# Mutations in a minibinder against a Magnaporthales hypersensitive response-inducing protein

The target was the hypersensitive response-inducing protein from Magnaporthales.

Target sequence: MKFVAPATLLLSTAAAMAIEPRQAPDNVFVTVTNLQCQPHGTTCFYTFEVRSSPGSAPLVCSARAQAAGTIPSLPNEPCADPNAVFSFERQGAGKPASFDITWTSDWARGVQKVHGSHVFSSADFKTDNLGTQSYVGAKEFTISGLTTTLVIRD

Starting binder: QAPTFKMSRRKGELVYETTPMTAAQARRKVRRYRRVLARGGDPRERRVARRKLRGLYLLYPDVLAQ

Predicted complex (target, then binder):
């Protein structure tokens, strides 16, 4: 028998660029699994799990920053999917902070960006007797009002 | 609170910016712009309506598949 085994007749699943942009979800659901500074240390940790529905597998957005005691602002960092970037912004003691996330998607005729933001109150953070700050707010929150920018190249 | 749907043009690019719209809001905008086209009035107004419809069809494909 001289049949060449087909090269597994791979139905190519190579990443095809989306032909059309996707409709943004109405809400995303965020779980704060770590947002604190290391006691007696110089590292602060950020971990957010982001879901398009409550039962779906999360997108993990995590990072570290060098700081002693107080959780610093974190500029844009990639999530586990590099098309998503997140940031954490502080405005000072006694003032609000924010979590921001942006997805960027290429599609056949341009680019789509979806952006969401959540504001933390200063009460969501606590400094212990060692001067170490941690997040003590709601473990889960919902981002709504996601904004979309759709760019079409001519 | 009111949804926005903005369109602008850059060098070689057409840009849409939107806050979320409900299906009913998106369908109302589609009907409005289709009515502009059906009137056959001002050519400038019709060009804007066509471009607005293009953005709505791209951003809300599920709404318009019905």
């Amino acid at each position: 028998m001289k049949f060449v085994a087909p090269a597994t007749l791979l139905l190519s699943t190579a990443a095809a660029m989306a032909i059309e942009p996707r409709q943004a979800p109405d809400n995303v659901f965020v779980t704060v699994t770590n947002l604190q500074c290391q006691p007696h240390g110089t590292t602060c940790f950020y971990t957010f799990e982001v879901r398009s529905s409550p039962g779906s597998a999360p997108l993990v957005c995590s990072a570290r920053a060098q700081a002693a005691g107080t959780i610093p602002s974190l500029p844009n960092e990639p999530c586990a999917d590099p098309n998503a970037v997140f940031s954490f912004e502080r405005q000072g003691a006694g003032k609000p902070a924010s979590f921001d996330i942006t997805w960027t998607s290429d599609w056949a005729r341009g680019v789509q960006k979806v952006h969401g933001s959540h504001v933390f109150s200063s009460a969501d953070f606590k400094t212990d007797n060692l001067g170490t700050q941690s997040y003590v707010g709601a473990k889960e929150f919902t981002i709504s009002g996601l904004t979309t920018t759709l760019v079409i190249r001519d | 609170q009111a949804p926005t749907f903005k369109m602008s043009r850059r060098k070689g690019e057409l840009v849409y910016e939107t806050t979320p719209m409900t299906a009913a809001q998106a369908r109302r905008k589609v009907r409005r712009y289709r009515r502009v086209l059906a009137r056959g009035g001002d050519p400038r107004e019709r060009r804007v309506a066509r471009r607005k419809l293009r953005g709505l069809y791209l951003l809300y494909p599920d709404v318009l598949a019905q």

Binding was never measured; all structures and outcomes described here came from computational prediction.

## Y16F

The Y16F mutant, built from the starting design, was predicted to be the stronger binder and became the running best. In the binder's second strand, Tyr16 had formed a backbone hydrogen bond with target Leu150 and packed against Leu150 and Ile152. Phe16 preserved these interactions. Since only a hydroxyl was removed, a wholly nonpolar ring probably suited this aliphatic surface better.

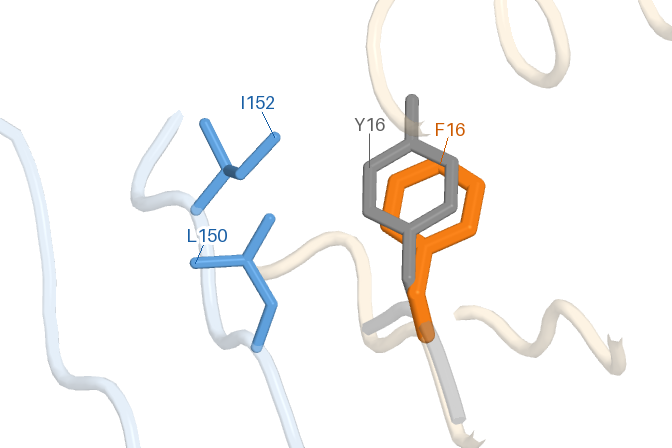
Y16F beside target Leu150 and Ile152, with the old side chain gray, the new one orange and target residues blue. Only one of the repeated predictions is pictured each time, with dashes for its possible hydrogen bonds; a bond that most other predictions lack is treated as absent in the text.

## R9A/L14Q

With R9A/L14Q, the complex was predicted to be far less stable, and the pair was discarded. Binder Arg9, in the first strand, had formed a salt bridge with target Asp154, while Leu14, in the second, hydrogen-bonded through its backbone to target Ile152. The mutant could not be placed reliably. Removing the charge or making position 14 polar could each have contributed.

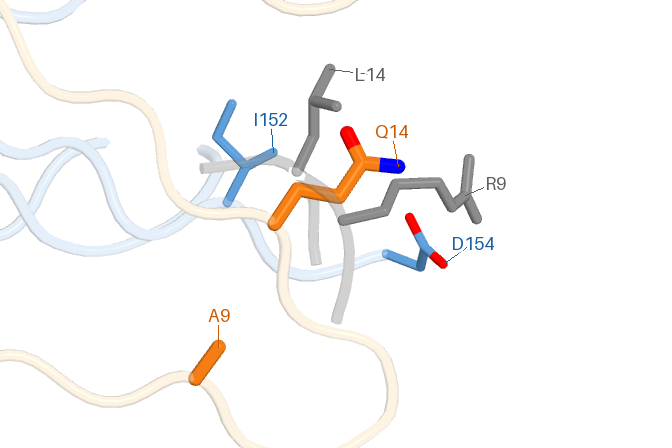
L14Q and R9A with target Ile152 and Asp154.

## F16R/L58R

After F16R/L58R, the binder showed a large loss in predicted affinity relative to the running best and had no dependable binding mode. Its Phe16 had rested on target Leu150 and Ile152, as had Leu58 of its second helix, which also reached target Pro21 and Trp107. Two positive charges presumably suited this hydrophobic patch poorly, though their effects were not separated.

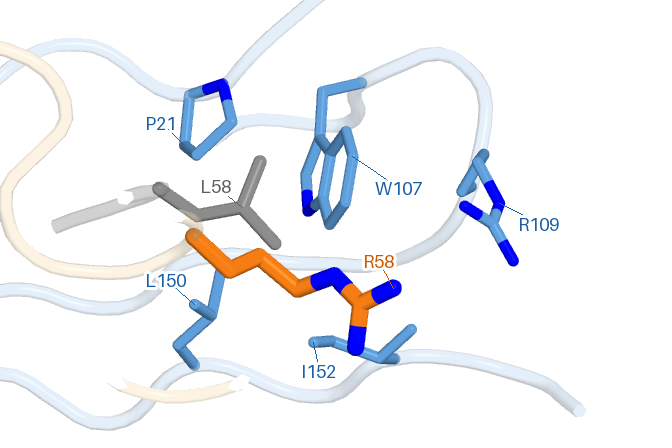
L58R overlaid on the earlier pose, with target Pro21, Trp107, Arg109, Leu150 and Ile152.

## E17Q/V63A

The E17Q/V63A mutant was predicted to bind about as well as the running best and was not kept. In the binder's second strand, Glu17 had grazed target Thr148 and Thr149, whereas Gln17 packed against Thr149. In the binder's tail, alanine gave up the faint contact of Val63 with target Gln23. These small changes may have been unimportant or may have cancelled.

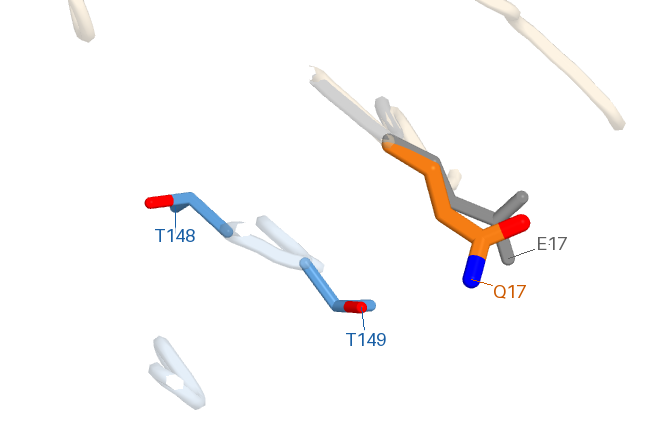
E17Q beside target Thr148 and Thr149.

## R10L/F16Y

With R10L/F16Y, the modelled complex was much less stable, so the running best stood. Leu10 lost the marginal contact of binder Arg10 with target Val151, while Tyr16 retained the contacts of Phe16. Elsewhere, binder Gly12 lost its backbone hydrogen bond to target Asp154 and Leu58 left target Ile152, although binder Leu14 and Glu17 gained packing on target Ile152 and Thr147, respectively. Restoring the hydroxyl undid an earlier gain, but the size of the loss suggested that R10L contributed too.

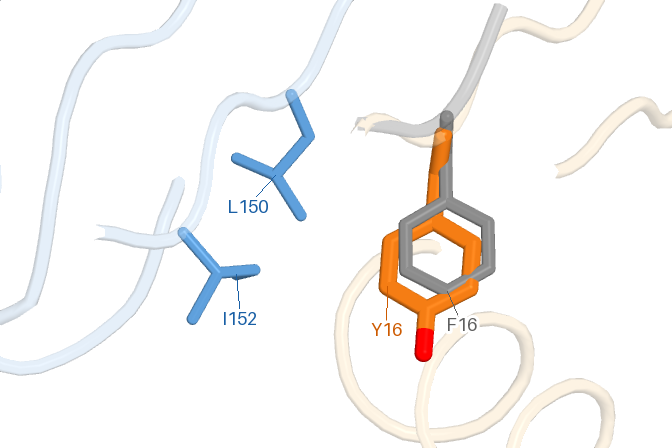
F16Y against target Leu150 and Ile152.

## A26I/P43R

After A26I/P43R, the binder showed a predicted gain in affinity and became the running best. Neither position 26, in its first helix, nor position 43, in its second, touched the target consistently before or after. However, binder Arg54 gained a salt bridge with target Asp154. The mutations may have acted indirectly by adjusting the helices, and neither could be credited alone.

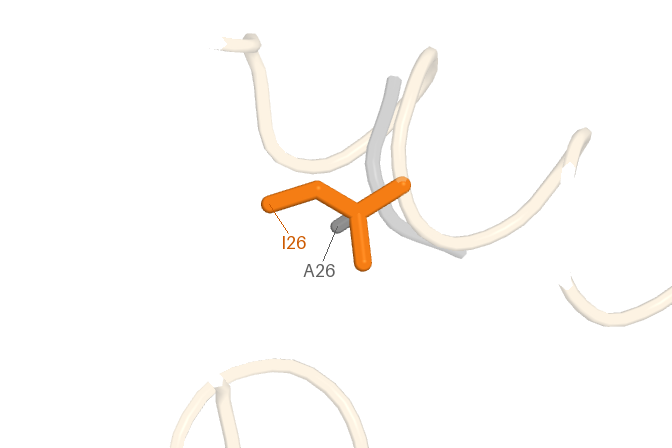
A26I, with no target residue near enough to be drawn.

## R10F

The R10F mutant, made from the new running best, was predicted to be a far weaker binder and was dropped. Binder Arg10 had only brushed target Val151, yet with phenylalanine no reliable pose emerged. So slight a contact did not explain the result. The arginine might instead have supported the binder's own structure or supplied useful charge.

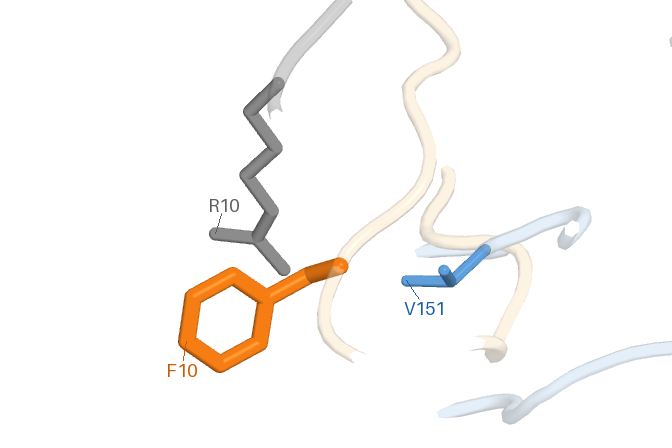
R10F overlaid on the earlier pose, near target Val151.

## L59R

With L59R, the complex was expected to be much less stable, and the running best was retained. Leu59, in the binder's second helix, had packed against target Thr148 and Leu150; with arginine, the binder's placement was uncertain. A long, charged side chain was probably a poor substitute for leucine against these uncharged residues.

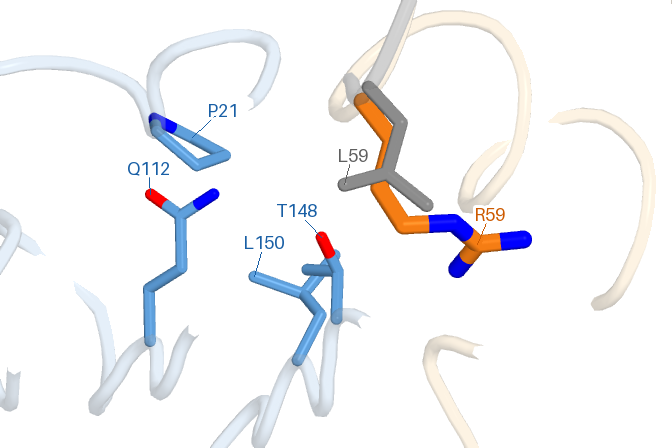
L59R overlaid on the earlier pose, with target Pro21, Gln112, Thr148 and Leu150.

## L59Q

After L59Q, predicted affinity fell far below that of the running best, again without a trustworthy pose. Glutamine is neutral and closer to leucine in size, so charge alone could not account for both losses at this position. Packing against target Thr148 and Leu150 appeared to need a hydrophobic side chain.

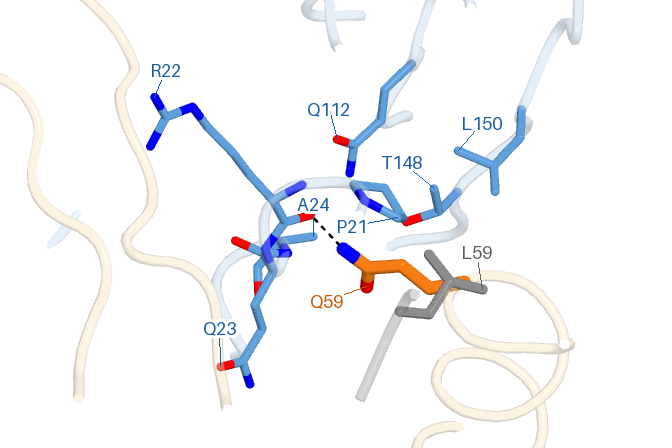
L59Q with target Pro21, Arg22, Gln23, Ala24, Gln112, Thr148 and Leu150.

## E17R/L59A

The E17R/L59A mutant was computed to be much weaker than the running best, and its position on the target was unresolved. E17R reversed a binder charge that lay lightly against target Thr148 and Thr149, while L59A removed most of the side chain that had covered target Thr148 and Leu150. Lost packing fitted the other results at position 59, but the charge reversal could also have mattered.

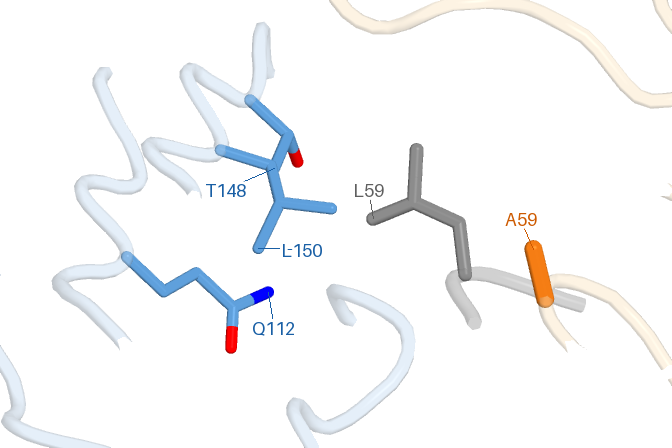
L59A overlaid on the earlier pose, with target Gln112, Thr148 and Leu150.

## E13D/E17A

With E13D/E17A, the predicted complex was far less stable and had no well-defined arrangement, so neither mutation was kept. Glu13, in the binder's second strand, had packed on target Val151 and formed a salt bridge with target Arg153. Aspartate keeps the charge but has less reach and favors strands less, which may have cost these interactions. Alanine's replacement of the lightly engaged Glu17 could not be judged separately.

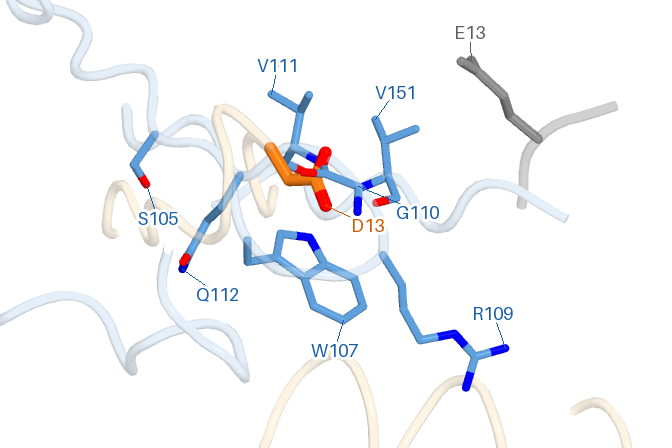
E13D overlaid on the earlier pose, with target Ser105, Trp107, Arg109, Gly110, Val111, Gln112 and Val151.

## F16E/Y60R

After F16E/Y60R, the binder showed a steep predicted loss in affinity relative to the running best and could not be positioned with confidence. Charged residues replaced both Phe16, which had covered target Leu150 and Ile152, and Tyr60, a loop residue resting on target Gln23. Both charges tried at position 16 had now accompanied large losses, consistent with a nonpolar site, though each came with a second mutation.

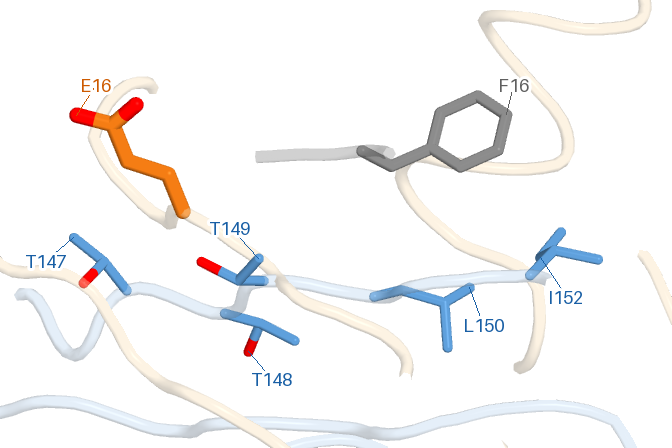
F16E overlaid on the earlier pose, with target Thr147, Thr148, Thr149, Leu150 and Ile152.

## R43P/L58A

The R43P/L58A mutant was predicted to be weaker than the running best and was set aside. Binder Leu58 had spanned target Pro21, Trp107, Leu150 and Ile152, but Ala58 reached only Pro21. Reduced hydrophobic packing was a plausible cause. Position 43 still made no lasting contact, although restoring its proline might have undone part of an earlier gain.

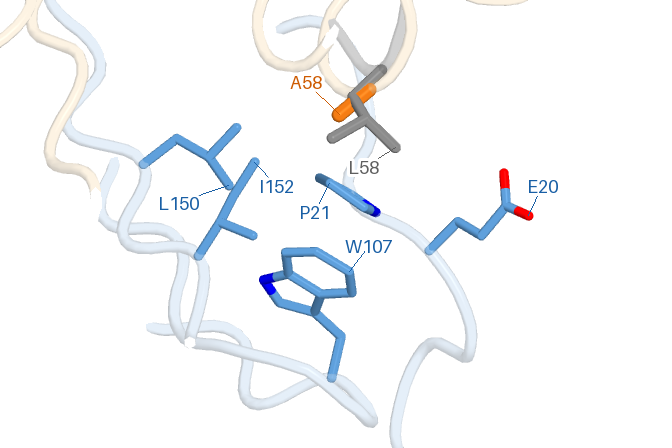
L58A with target Glu20, Pro21, Trp107, Leu150 and Ile152.

## R10E/L14I

With R10E/L14I, the complex was modelled as much less stable, leaving the running best unchanged. Glu10 lost the light touch of binder Arg10 on target Val151, Ile14 kept the backbone hydrogen bond to target Ile152, and binder Tyr60 came away from target Gln23. These changes explained little of the loss. Every replacement of Arg10 had fared badly, which pointed to that position without clearing L14I.

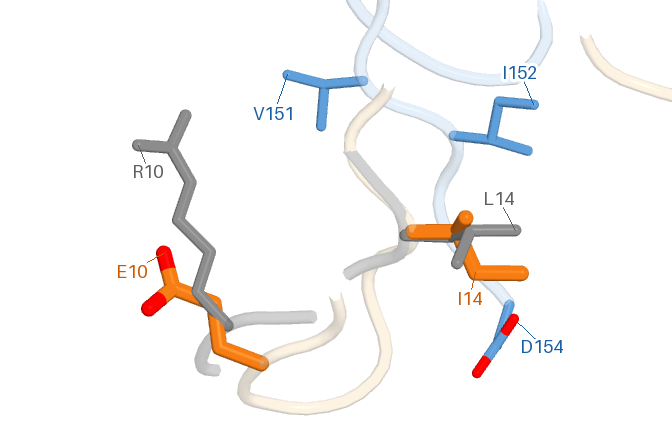
L14I and R10E with target Val151, Ile152 and Asp154.

## R9V/L59I

After R9V/L59I, the binder lost predicted affinity relative to the running best, and the pair was not adopted. Binder Arg9 had no persistent target contact in this background, nor did Val9. Ile59 packed on target Thr148 and Leu150 just as leucine had. The loss was milder than with other replacements at position 59, in keeping with a hydrophobic preference, but the contacts did not reveal which mutation caused it.

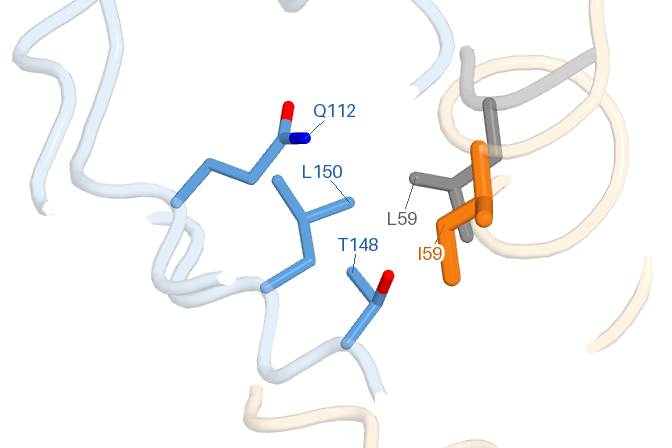
L59I with target Gln112, Thr148 and Leu150.

## E13P/P20V

The E13P/P20V mutant was predicted to be far weaker than the running best and bound in a different pose. Pro13 lost the contacts of binder Glu13 with target Val151 and Arg153. In the loop after that strand, Pro20 had lain on target Gly145 and Leu146, whereas Val20 met target Leu150 and Ile152. Proline lacks a backbone NH and may have disturbed the strand, while valine may have loosened the loop.

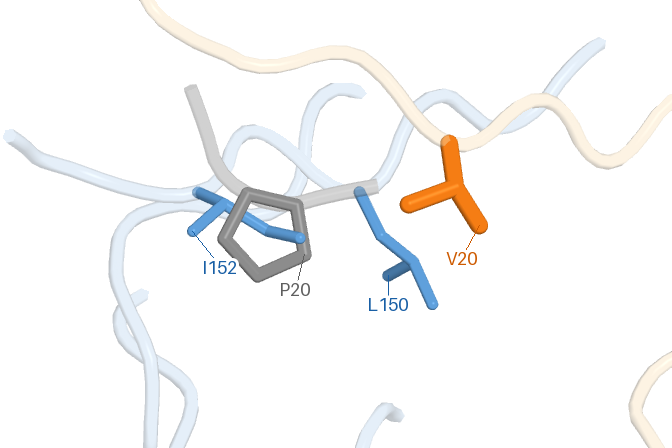
P20V with target Leu150 and Ile152, the earlier binder overlaid on the mutant's pose.

## G55F/L58F

With G55F/L58F, the complex was predicted to be far less stable, with no credible pose, and both mutations were dropped. In the binder's second helix, Gly55 had skimmed target Leu150, and Leu58 had fitted against target Pro21, Trp107, Leu150 and Ile152. Two rings on the same helical face probably crowded the site despite being hydrophobic, though either might have done so alone.

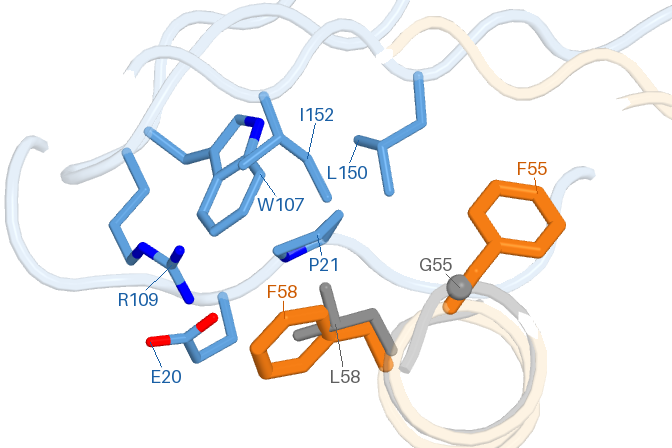
L58F and G55F with target Glu20, Pro21, Trp107, Arg109, Leu150 and Ile152.

## Y60F/A65S

After Y60F/A65S, the binder showed a predicted gain in affinity and replaced the running best. Its Phe60 packed against target Gln23 as Tyr60 had, suggesting that this contact did not need the hydroxyl. Position 65, in the binder's tail, made no sustained target contact as alanine or serine. These contacts did not explain the gain or assign it to either mutation.

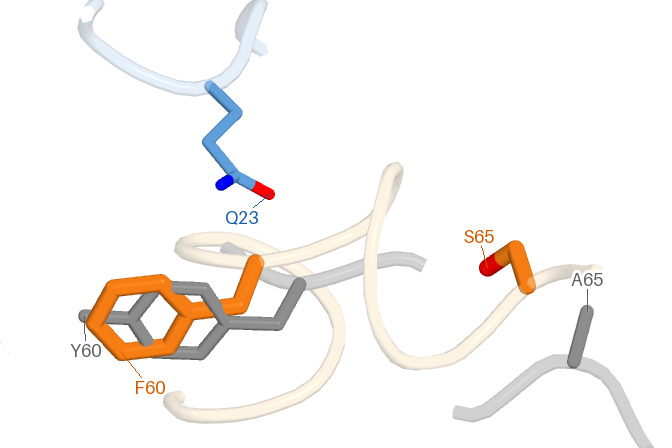
Y60F and A65S, shown with target Gln23.

## What the predictions favored

The best design overall carried Y16F/A26I/P43R/Y60F/A65S. It was predicted to bind far better than the starting design, with a confidently modelled interface.

Final binder: QAPTFKMSRRKGELVFETTPMTAAQIRRKVRRYRRVLARGGDRRERRVARRKLRGLYLLFPDVLSQ

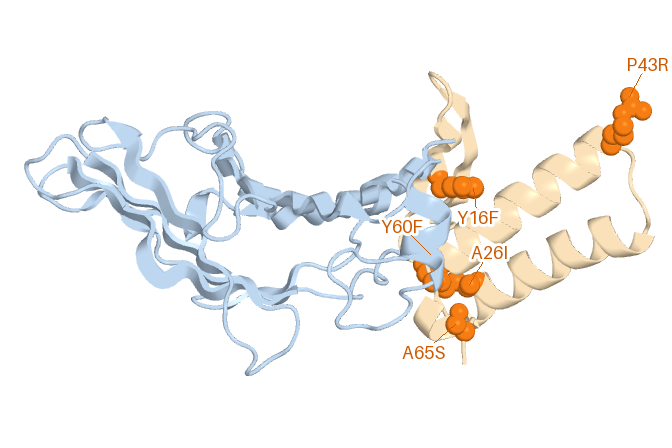
The final complex, with the target pale blue, the binder pale orange and side chains differing from the start as orange spheres.

The predictions favored a binder strand paired with the target's C-terminal stretch. Backbone hydrogen bonds joined binder Gly12, Leu14, Phe16 and Thr18 to target Asp154, Ile152, Leu150 and Thr148, respectively. Binder Glu13 and Val15 covered target Val151, Glu13 also met Arg153, and binder Pro20 rested on target Gly145 and Leu146.

Beside this pairing, the models favored well-fitted hydrophobic side chains around target Leu150 and Ile152: phenylalanine over tyrosine at binder position 16, and leucine at 58 and 59. At the edges, binder Arg54 paired with target Asp154 despite lying near target Arg109, while binder Phe60, Pro61 and Asp62 gathered around target Gln23.

The clearest changes to avoid, each isolated in a single mutant, were arginine or glutamine at binder position 59 and phenylalanine in place of Arg10. Paired mutations also argued, less directly, against charge at 16 or 58, alanine at 58 or 59, added bulk at 55 and 58, and shortening Glu13 or replacing it with proline.